# Nanobody substitutions at a helix and loop surface of a PapB/FocB regulator

The target was a PapB/FocB family transcriptional regulator of fimbrial expression from Shewanella, possibly a single domain of it. The binding site comprised helical surfaces, a short connecting loop and a second loop further along the chain.

Target sequence: MTNPRQMNYLLPGGESEKRFELLLSRTKIRSEAVIGALREIYVNGLPQDRAAARFGLDKSNLSRDMSKLEEVAATVEAIKEIDYCHLSERKILRVPVPQINPIPVK

Starting nanobody, 123 residues: QVQLVESGGGLVQPGGSLRLSCAASGFTIRYSNMTWVRQAPGKGPEWIATIITEYHIEYDDSTKGRFTISRDNAKNTLYLQMTSLKPEDTALYYCAKENYYGSEPGVDSIAYRGPGTQVTVSS

This is the structural model for those sequences.
Amino acid sequence: MTNPRQMNYLLPGGESEKRFELLLSRTKIRSEAVIGALREIYVNGLPQDRAAARFGLDKSNLSRDMSKLEEVAATVEAIKEIDYCHLSERKILRVPVPQINPIPVK
Amino acid sequence: QVQLVESGGGLVQPGGSLRLSCAASGFTIRYSNMTWVRQAPGKGPEWIATIITEYHIEYDDSTKGRFTISRDNAKNTLYLQMTSLKPEDTALYYCAKENYYGSEPGVDSIAYRGPGTQVTVSS
Repeated sequence: MTNPRQMNYLLPGGESEKRFELLLSRTKIRSEAVIGALREIYVNGLPQDRAAARFGLDKSNLSRDMSKLEEVAATVEAIKEIDYCHLSERKILRVPVPQINPIPVK
Repeated sequence: QVQLVESGGGLVQPGGSLRLSCAASGFTIRYSNMTWVRQAPGKGPEWIATIITEYHIEYDDSTKGRFTISRDNAKNTLYLQMTSLKPEDTALYYCAKENYYGSEPGVDSIAYRGPGTQVTVSS
């Protein structure tokens, strides 16, 4: 068994508010302070240590909550990969364009 | 300063519907855990629902399916849509902002509340 390697699917400072809240909704995180800290990290780009200090949070607990959100993001990316393959297969099978012959696959 | 003002209560027949409003000022409800609670005369307060984010809403089982919590962030206003009302829903209904560090739904996590709006369901 290979060592687990933490994949970073969340982009600090680069997540939209909507994407952040959708991912968050698939966790059990409910604390207003924790949600505020995670929002500052992922939507606004505040470093983790500063977010923990600003919201009065233990750094280890905040890191654990960040990992919970990463697990959700990883699952979403896996689903998107599957969905992308389905869309590619549909294009390969057929889609006539209005004024030209069927689109070449790939 | 934080202020919450409820409206939309009144007298309604069993099976009827009401929509309660809660106007908030002094804070942005978009980033707060917002809650509806009710209290009947001579009884303790009862938690109804909490909205945490637009995609994370929790309901008490007894009103689930009949009551819907929502908010309009542009108007800074919280709502409770109530349907299929019963006499046992008669109570003072108030909105509340949860404690900043609250982690569980419930009346014990309330930091601020409004004066409430009366809902009376009787034939």

All structures and effects on binding were computed and should be read as plausible estimates, since none was measured. Numbering is sequential along each chain and follows no antibody scheme.

In the starting model, the nanobody's first binding loop, CDR1, met target Glu17, Glu21 and Arg39 and reached the backbone at target Arg30. CDR2 lay along the helix from target Lys18 to Ser25 and against target Arg30, while CDR3 contacted target Arg30, Glu32, Ala33 and Phe55. Each round was compared with the parent sequence, meaning the best design up to that point.

## CDR1 and CDR3 around the target's arginines

Round 1 made the substitution Tyr31Arg in CDR1, where the tyrosine had rested against target Arg39. The variant was expected to be a stronger binder and became the parent sequence. The arginine formed a salt bridge with target Glu17 while staying against the like-charged Arg39. Elsewhere, binder Glu98 gained a salt bridge to target Arg30, and binder Tyr100 and Glu104 gained backbone hydrogen bonds, so the benefit may have come partly from a wider adjustment of the interface.

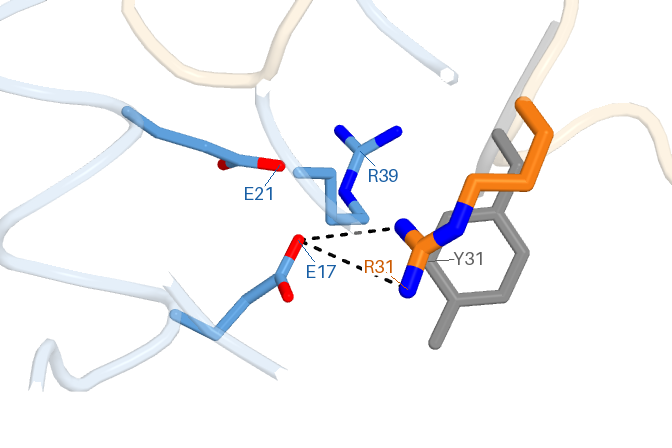
Tyr31Arg beside target Glu17, Glu21 and Arg39, with the old side chain in gray, the new one in orange and target residues in blue. Dashes in these pictures mark polar contacts in a single prediction; only those that persist from model to model count as bonds in the text.

Round 2 introduced Asn33Trp in CDR1, replacing a side chain that hydrogen-bonded to the backbone of target Arg30. This was predicted to destabilize the complex severely, and the nanobody could not be placed reliably. The bulky indole probably could not fit where the small amide had approached the target's main chain.

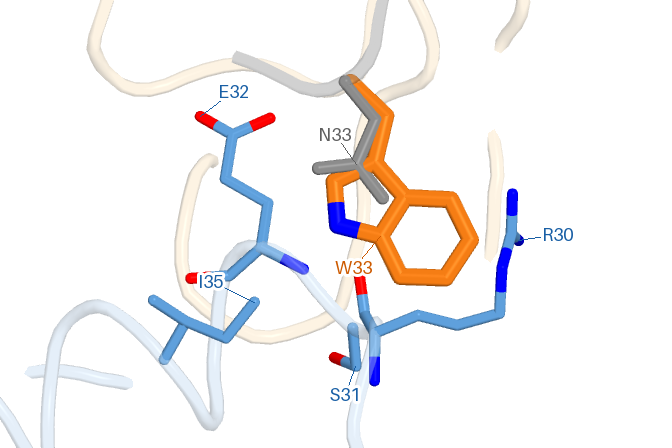
Asn33Trp laid onto the parent pose, with target Arg30, Ser31, Glu32 and Ile35.

Round 3 combined Tyr101Asn and Glu104Tyr in CDR3. Binder Tyr101 had lain against target Ala33 and Leu57, and Glu104 had made a backbone hydrogen bond to target Arg30. A much weaker binder was expected, with no dependable binding geometry. Loss of the ring's hydrophobic contacts was one plausible cause, but the two substitutions were not separated.

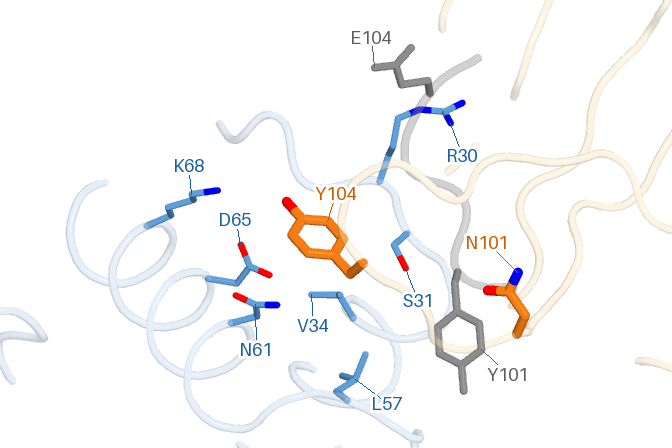
Tyr101Asn and Glu104Tyr laid onto the parent pose, near target Arg30, Ser31, Val34 and Leu57.

In round 4, Arg31Leu and Asn33Ser altered the CDR1 residues that had bridged to target Glu17 and bonded to the backbone of target Arg30, respectively. The pair was predicted to destabilize the complex greatly, leaving its arrangement uncertain. Leucine cannot form a salt bridge and serine has less reach than asparagine, so either change could have contributed.

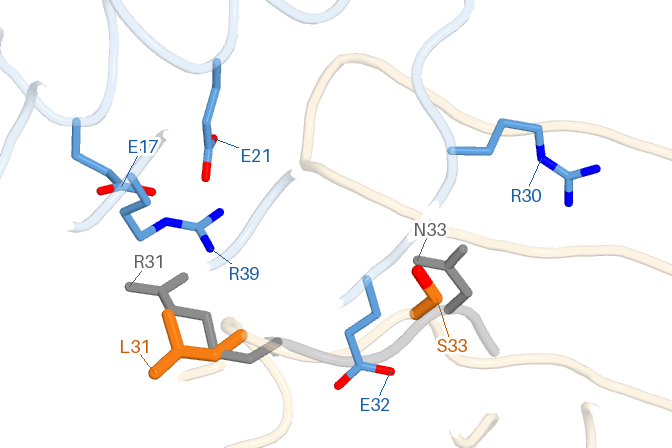
Arg31Leu and Asn33Ser with target Glu17, Glu21, Arg30, Glu32 and Arg39.

Round 5 tested Ser103Gly at a CDR3 residue that only grazed target Arg30. The variant was expected to be a far weaker binder and had no trustworthy placement. So slight a contact did not explain the result, although glycine may have made the loop too flexible to hold its binding shape.

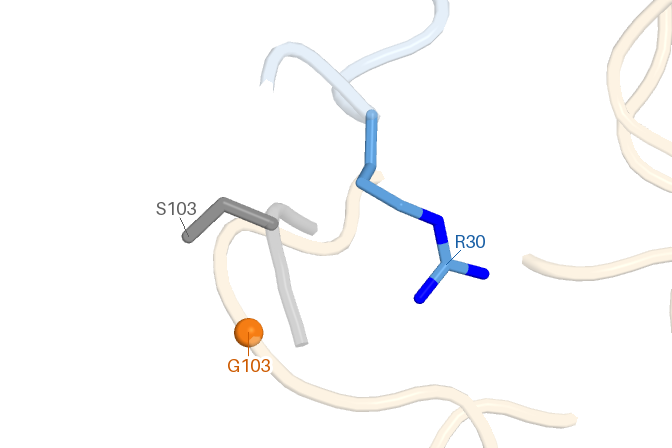
Ser103Gly beside target Arg30.

## The Glu21 helix and the backbone from Arg30 to Ala33

Round 6 brought Thr53Lys into CDR2, where threonine had sat against target Glu21. Strong destabilization of the complex was predicted, and no reliable pose emerged. Although lysine could in principle pair with the glutamate, its long side chain probably lacked room at a position occupied by a short, branched one.

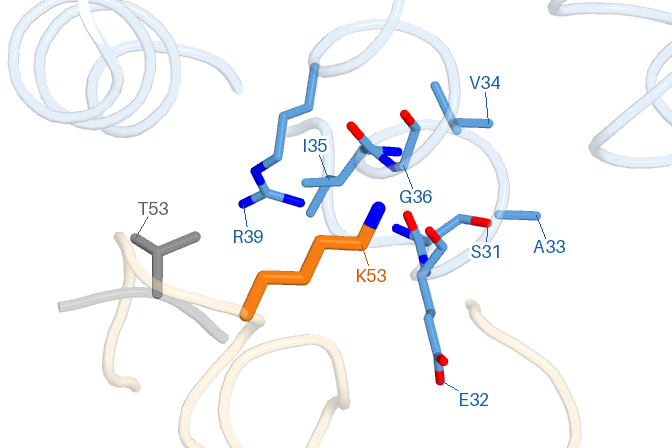
Thr53Lys laid onto the parent pose, with target residues Ser31 to Gly36 and Arg39.

Round 7 made Tyr100Pro in CDR3. The tyrosine had contacted target Glu32 and Ala33 and formed main-chain hydrogen bonds with both. The substitution was predicted to stabilize the complex and was carried forward. Proline kept both bonds and added a backbone hydrogen bond to target Ser31. Binder Asn33 regained a backbone bond to target Glu32 that had disappeared in round 1, while binder His56 lost contact with target Ser25. The proline ring may have held CDR3 in a shape suited to backbone pairing.

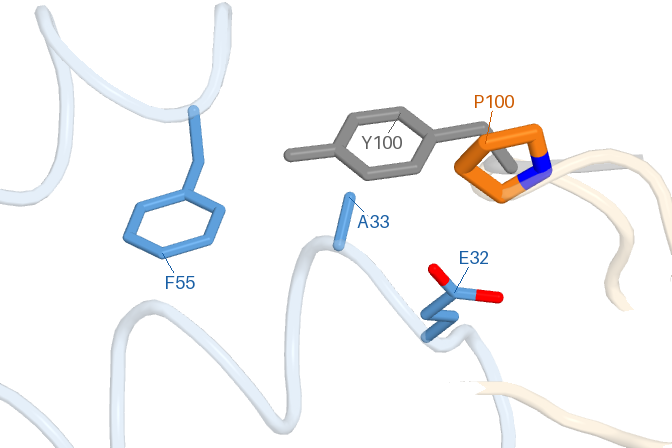
Tyr100Pro with target Glu32, Ala33 and Phe55.

Round 8 examined Asn33Lys, at a residue now hydrogen-bonded to both target Arg30 and Glu32 and nestled against the latter. The result was expected to be a much weaker binder. Lysine retained both hydrogen bonds but lost the close fit against Glu32, and binder Glu98 and Glu104 lost their bonds to target Arg30. A longer, positively charged side chain seemed to disturb the network around that arginine.

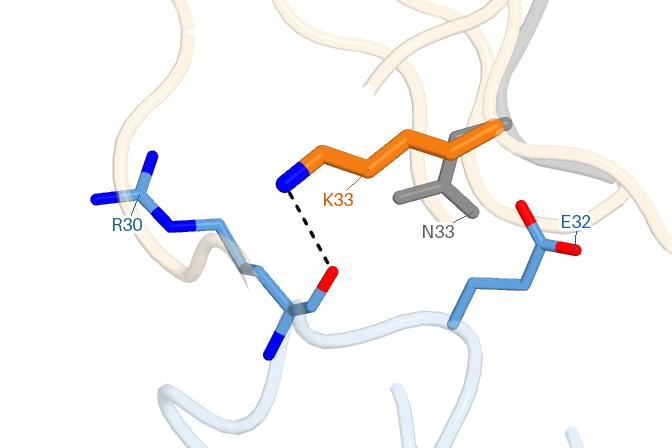
Asn33Lys beside target Arg30 and Glu32.

In round 9, Tyr55Arg replaced a CDR2 ring that had covered target Lys18, Glu21 and Leu22. It was predicted to destabilize the complex markedly. The arginine bridged to Glu21 and still touched Leu22, but it brought positive charge close to Lys18. Binder Arg30 also lost its salt bridge to target Glu17, and binder Thr53 its contact with Glu21. Repulsion and these neighboring losses probably outweighed the new ion pair.

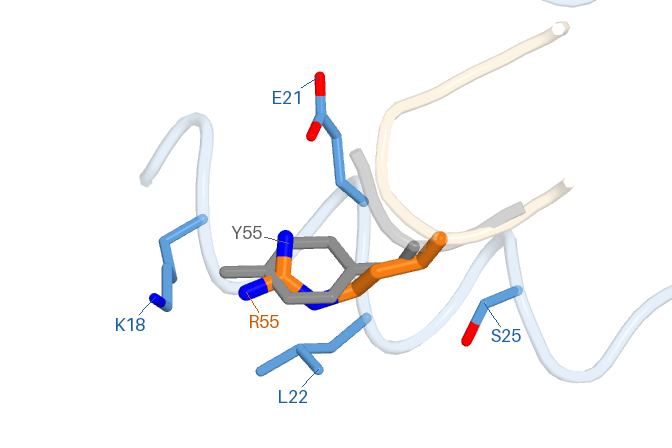
Tyr55Arg with target Lys18, Glu21, Leu22 and Ser25.

Round 10 paired Glu98Asp with Pro100Leu in CDR3. The glutamate had formed a salt bridge with target Arg30, and the proline had made backbone bonds to target Ser31, Glu32 and Ala33. The variant was expected to be a far weaker binder, and its position on the target was unresolved. A shorter acid might have missed the arginine, or leucine might have relaxed the loop; their effects could not be told apart.

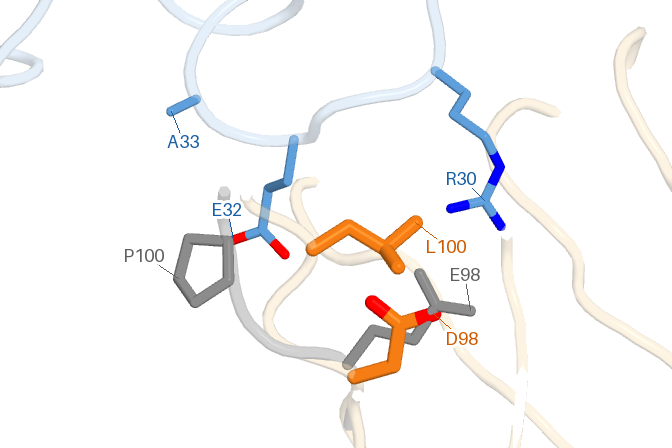
Glu98Asp and Pro100Leu laid onto the parent pose, with target Arg30, Glu32 and Ala33.

Round 11 changed the same partner of target Arg30 on its own, through Glu98Pro. A weaker binder was expected. Proline merely brushed target Glu32, the salt bridge was gone, and binder Glu104 lost its backbone bond to target Arg30. This suggested that an acid able to reach the arginine was useful at position 98.

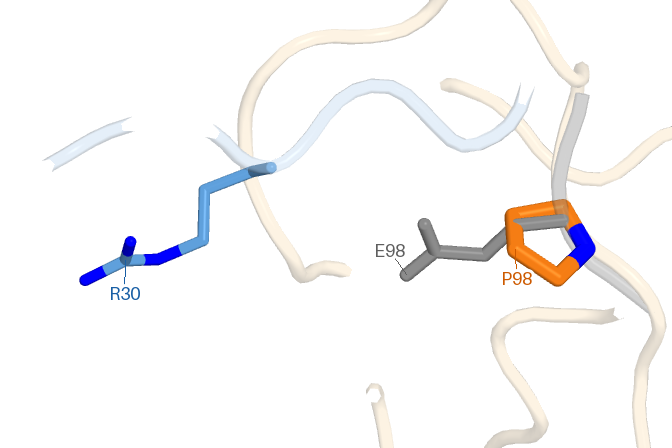
Glu98Pro beside target Arg30.

## CDR2 and its neighboring loops

Round 12 combined His56Met in CDR2 with Gly102Ala in CDR3. The histidine had made only glancing contact with target Ile29 and Arg30, as had the glycine with target Arg30 and Ser31. Together the substitutions were predicted to stabilize the complex greatly, and both entered the parent sequence. Methionine settled against target Leu24 and Ser25, and alanine made a backbone hydrogen bond to target Arg30. The backbone bonds from binder Pro100 to target Ser31 and from binder Glu104 to target Arg30 were lost. Better nonpolar packing and a stiffer CDR3 were both plausible reasons, but neither was isolated.

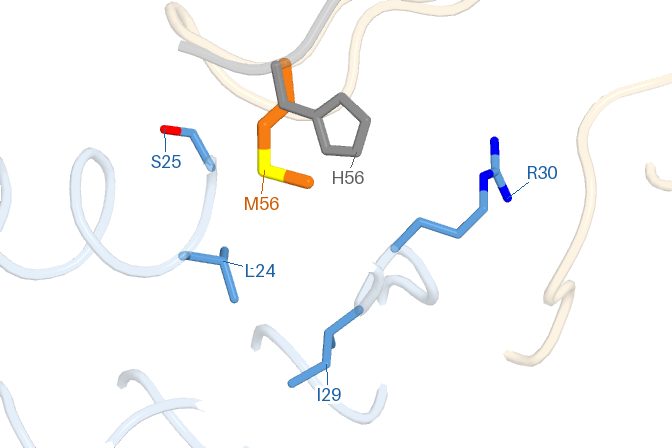
His56Met with target Leu24, Ser25, Ile29 and Arg30.

Round 13 tested Arg31Thr with Tyr55His. The arginine had contacted target Glu17 and Arg39, and the tyrosine target Lys18, Glu21 and Leu22. Predicted stability was about the same, so the parent sequence was kept. Threonine only skimmed target Glu32 and Arg39, whereas histidine preserved the contacts with Glu21 and Leu22. Unless the two changes offset each other, the salt bridge from position 31 was dispensable in this background.

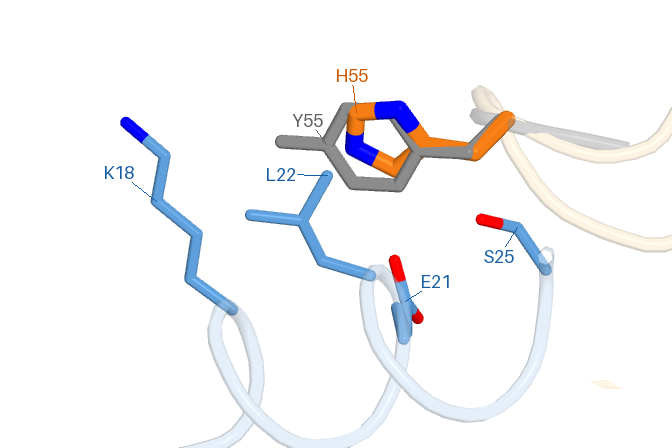
Tyr55His with target Lys18, Glu21, Leu22 and Ser25.

In round 14, Ile52Asp replaced a CDR2 side chain that had leaned on target Arg30. The substitution was predicted to destabilize the complex severely, and no convincing bound arrangement was found. Despite its complementary charge, aspartate probably could not replace the nonpolar surface that isoleucine offered the arginine, which already had acidic partners in binder Glu58 and Glu98.

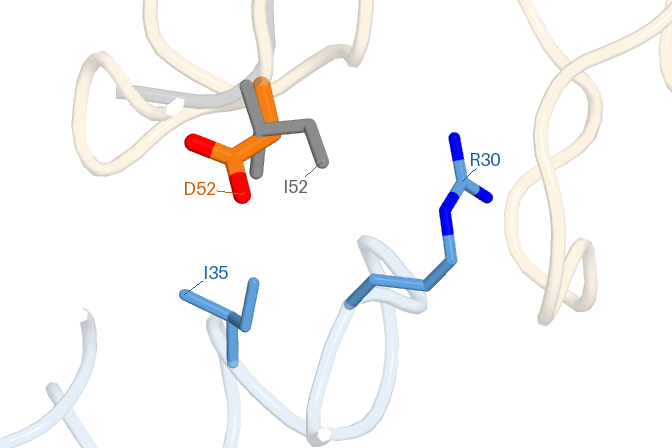
Ile52Asp laid onto the parent pose, with target Arg30 and Ile35.

Round 15 joined Arg30Glu in the binder's CDR1 to Tyr55Ser. By then binder Arg30 had only marginal contact with target Glu17, while Tyr55 still covered target Lys18, Glu21 and Leu22. The variant was expected to be neither a stronger nor a weaker binder and was not retained. Glutamate found no steady partner, and serine lightly touched target Ser25. The apparent tolerance for losing the ring suggested that round 9 had reflected the arrival of arginine more than the removal of tyrosine.

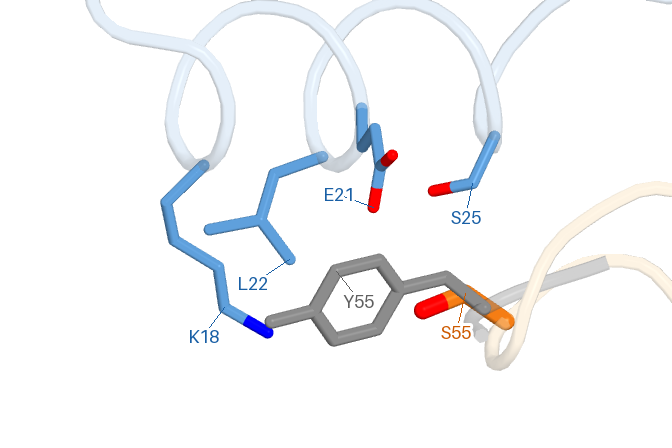
Tyr55Ser with target Lys18, Glu21, Leu22 and Ser25.

## Positions facing target Arg30, Ser31 and Glu32

Round 16 introduced Asn33Phe at the CDR1 residue that bonded to target Arg30 and Glu32. A far weaker binder was expected, and the model could not settle on a pose. Phenylalanine added bulk and had no side-chain hydrogen-bonding group. Together with the tryptophan and lysine variants, this pointed to a closely fitted site suited to a small, neutral amide.

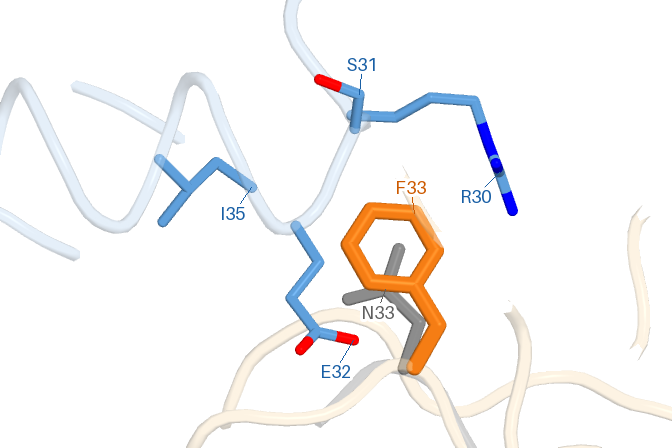
Asn33Phe laid onto the parent pose, with target Arg30, Ser31, Glu32 and Ile35.

Round 17 made Ser32His in CDR1, where serine had scarcely reached target Glu32. The predicted stability of the complex was essentially unchanged, and serine was kept. Histidine lay against Glu32 and hydrogen-bonded to it, but the new bond may only have repaid the cost of displacing water from these polar groups.

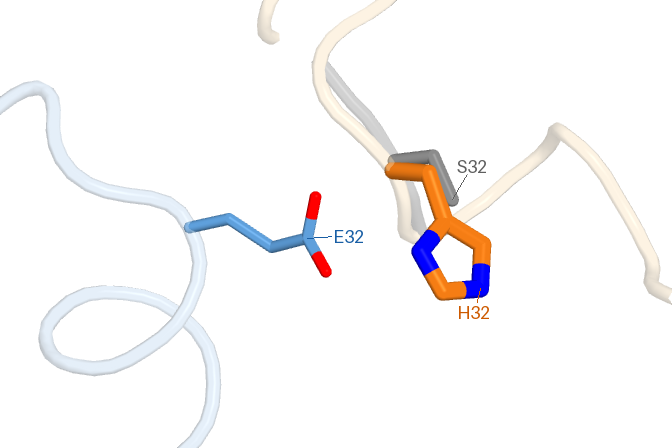
Ser32His beside target Glu32.

Round 18 tested Ser103Asp at the CDR3 position on the fringe of target Arg30. The variant was expected to bind about as well as the parent sequence and was not adopted. Aspartate made only faint contact with target Arg30 and Ser31 and formed no salt bridge. Its tolerance was consistent with glycine having acted through loop flexibility in round 5.

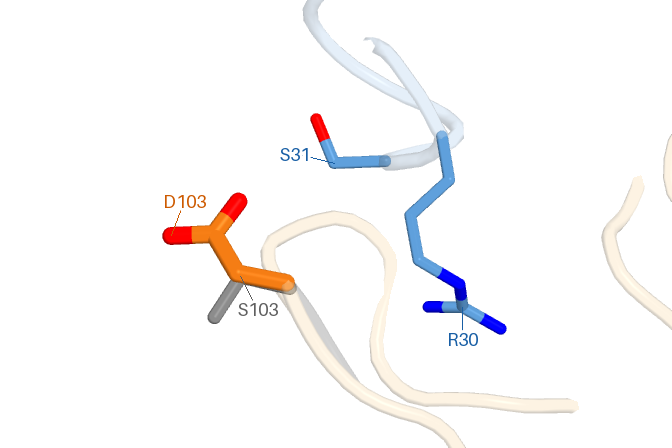
Ser103Asp beside target Arg30 and Ser31.

## The interface as a whole

The best design came from round 12 and carried Tyr31Arg, His56Met, Tyr100Pro and Gly102Ala. It was expected to be a much stronger binder than the starting nanobody, and its interface was modelled with confidence.

Final sequence: QVQLVESGGGLVQPGGSLRLSCAASGFTIRRSNMTWVRQAPGKGPEWIATIITEYMIEYDDSTKGRFTISRDNAKNTLYLQMTSLKPEDTALYYCAKENPYASEPGVDSIAYRGPGTQVTVSS

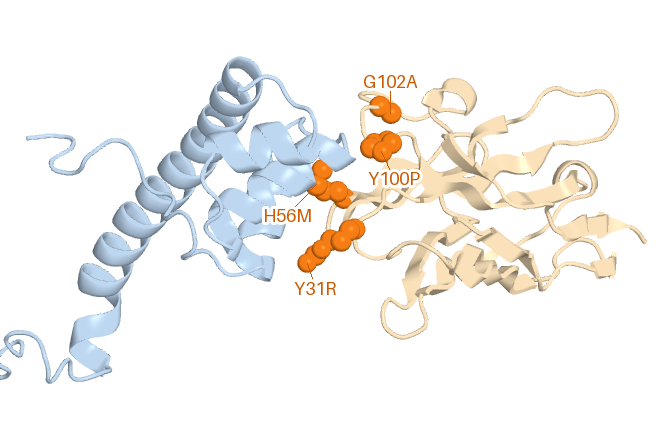
The final complex, with the target in pale blue, the binder in pale orange and side chains that differ from the start as orange spheres.

The predictions favored a binder that surrounded target Arg30 with nonpolar side chains at Ile52 and Pro105, acids at Glu58 and Glu98, and hydrogen bonds from Asn33 and the backbone of Ala102. Alongside these, binder Pro100 paired with the main chain of target Glu32 and Ala33, Lys97 bridged to target Glu32, and the aromatic Tyr101 reached target Ala33, Phe55 and Leu57. On the helix, the favored design placed a compact Thr53 against target Glu21 and a nonpolar Met56 against target Leu24 and Ser25. Support for Met56, Tyr101 and Ala102 came from paired substitutions, and that for Glu58, Lys97 and Pro105 from modelled contacts alone.

Binder positions 30, 31, 32, 55 and 103 accepted some polar alternatives, although arginine was preferred to tyrosine at 31. The predictions disfavored large side chains at 33, aspartate at 52, lysine at 53, arginine at 55, proline at 98 and glycine at 103. An opposite charge near a charged target residue was not enough by itself: the favored designs preserved the close fit around target Arg30 and had CDR3 residues likely to restrain the loop.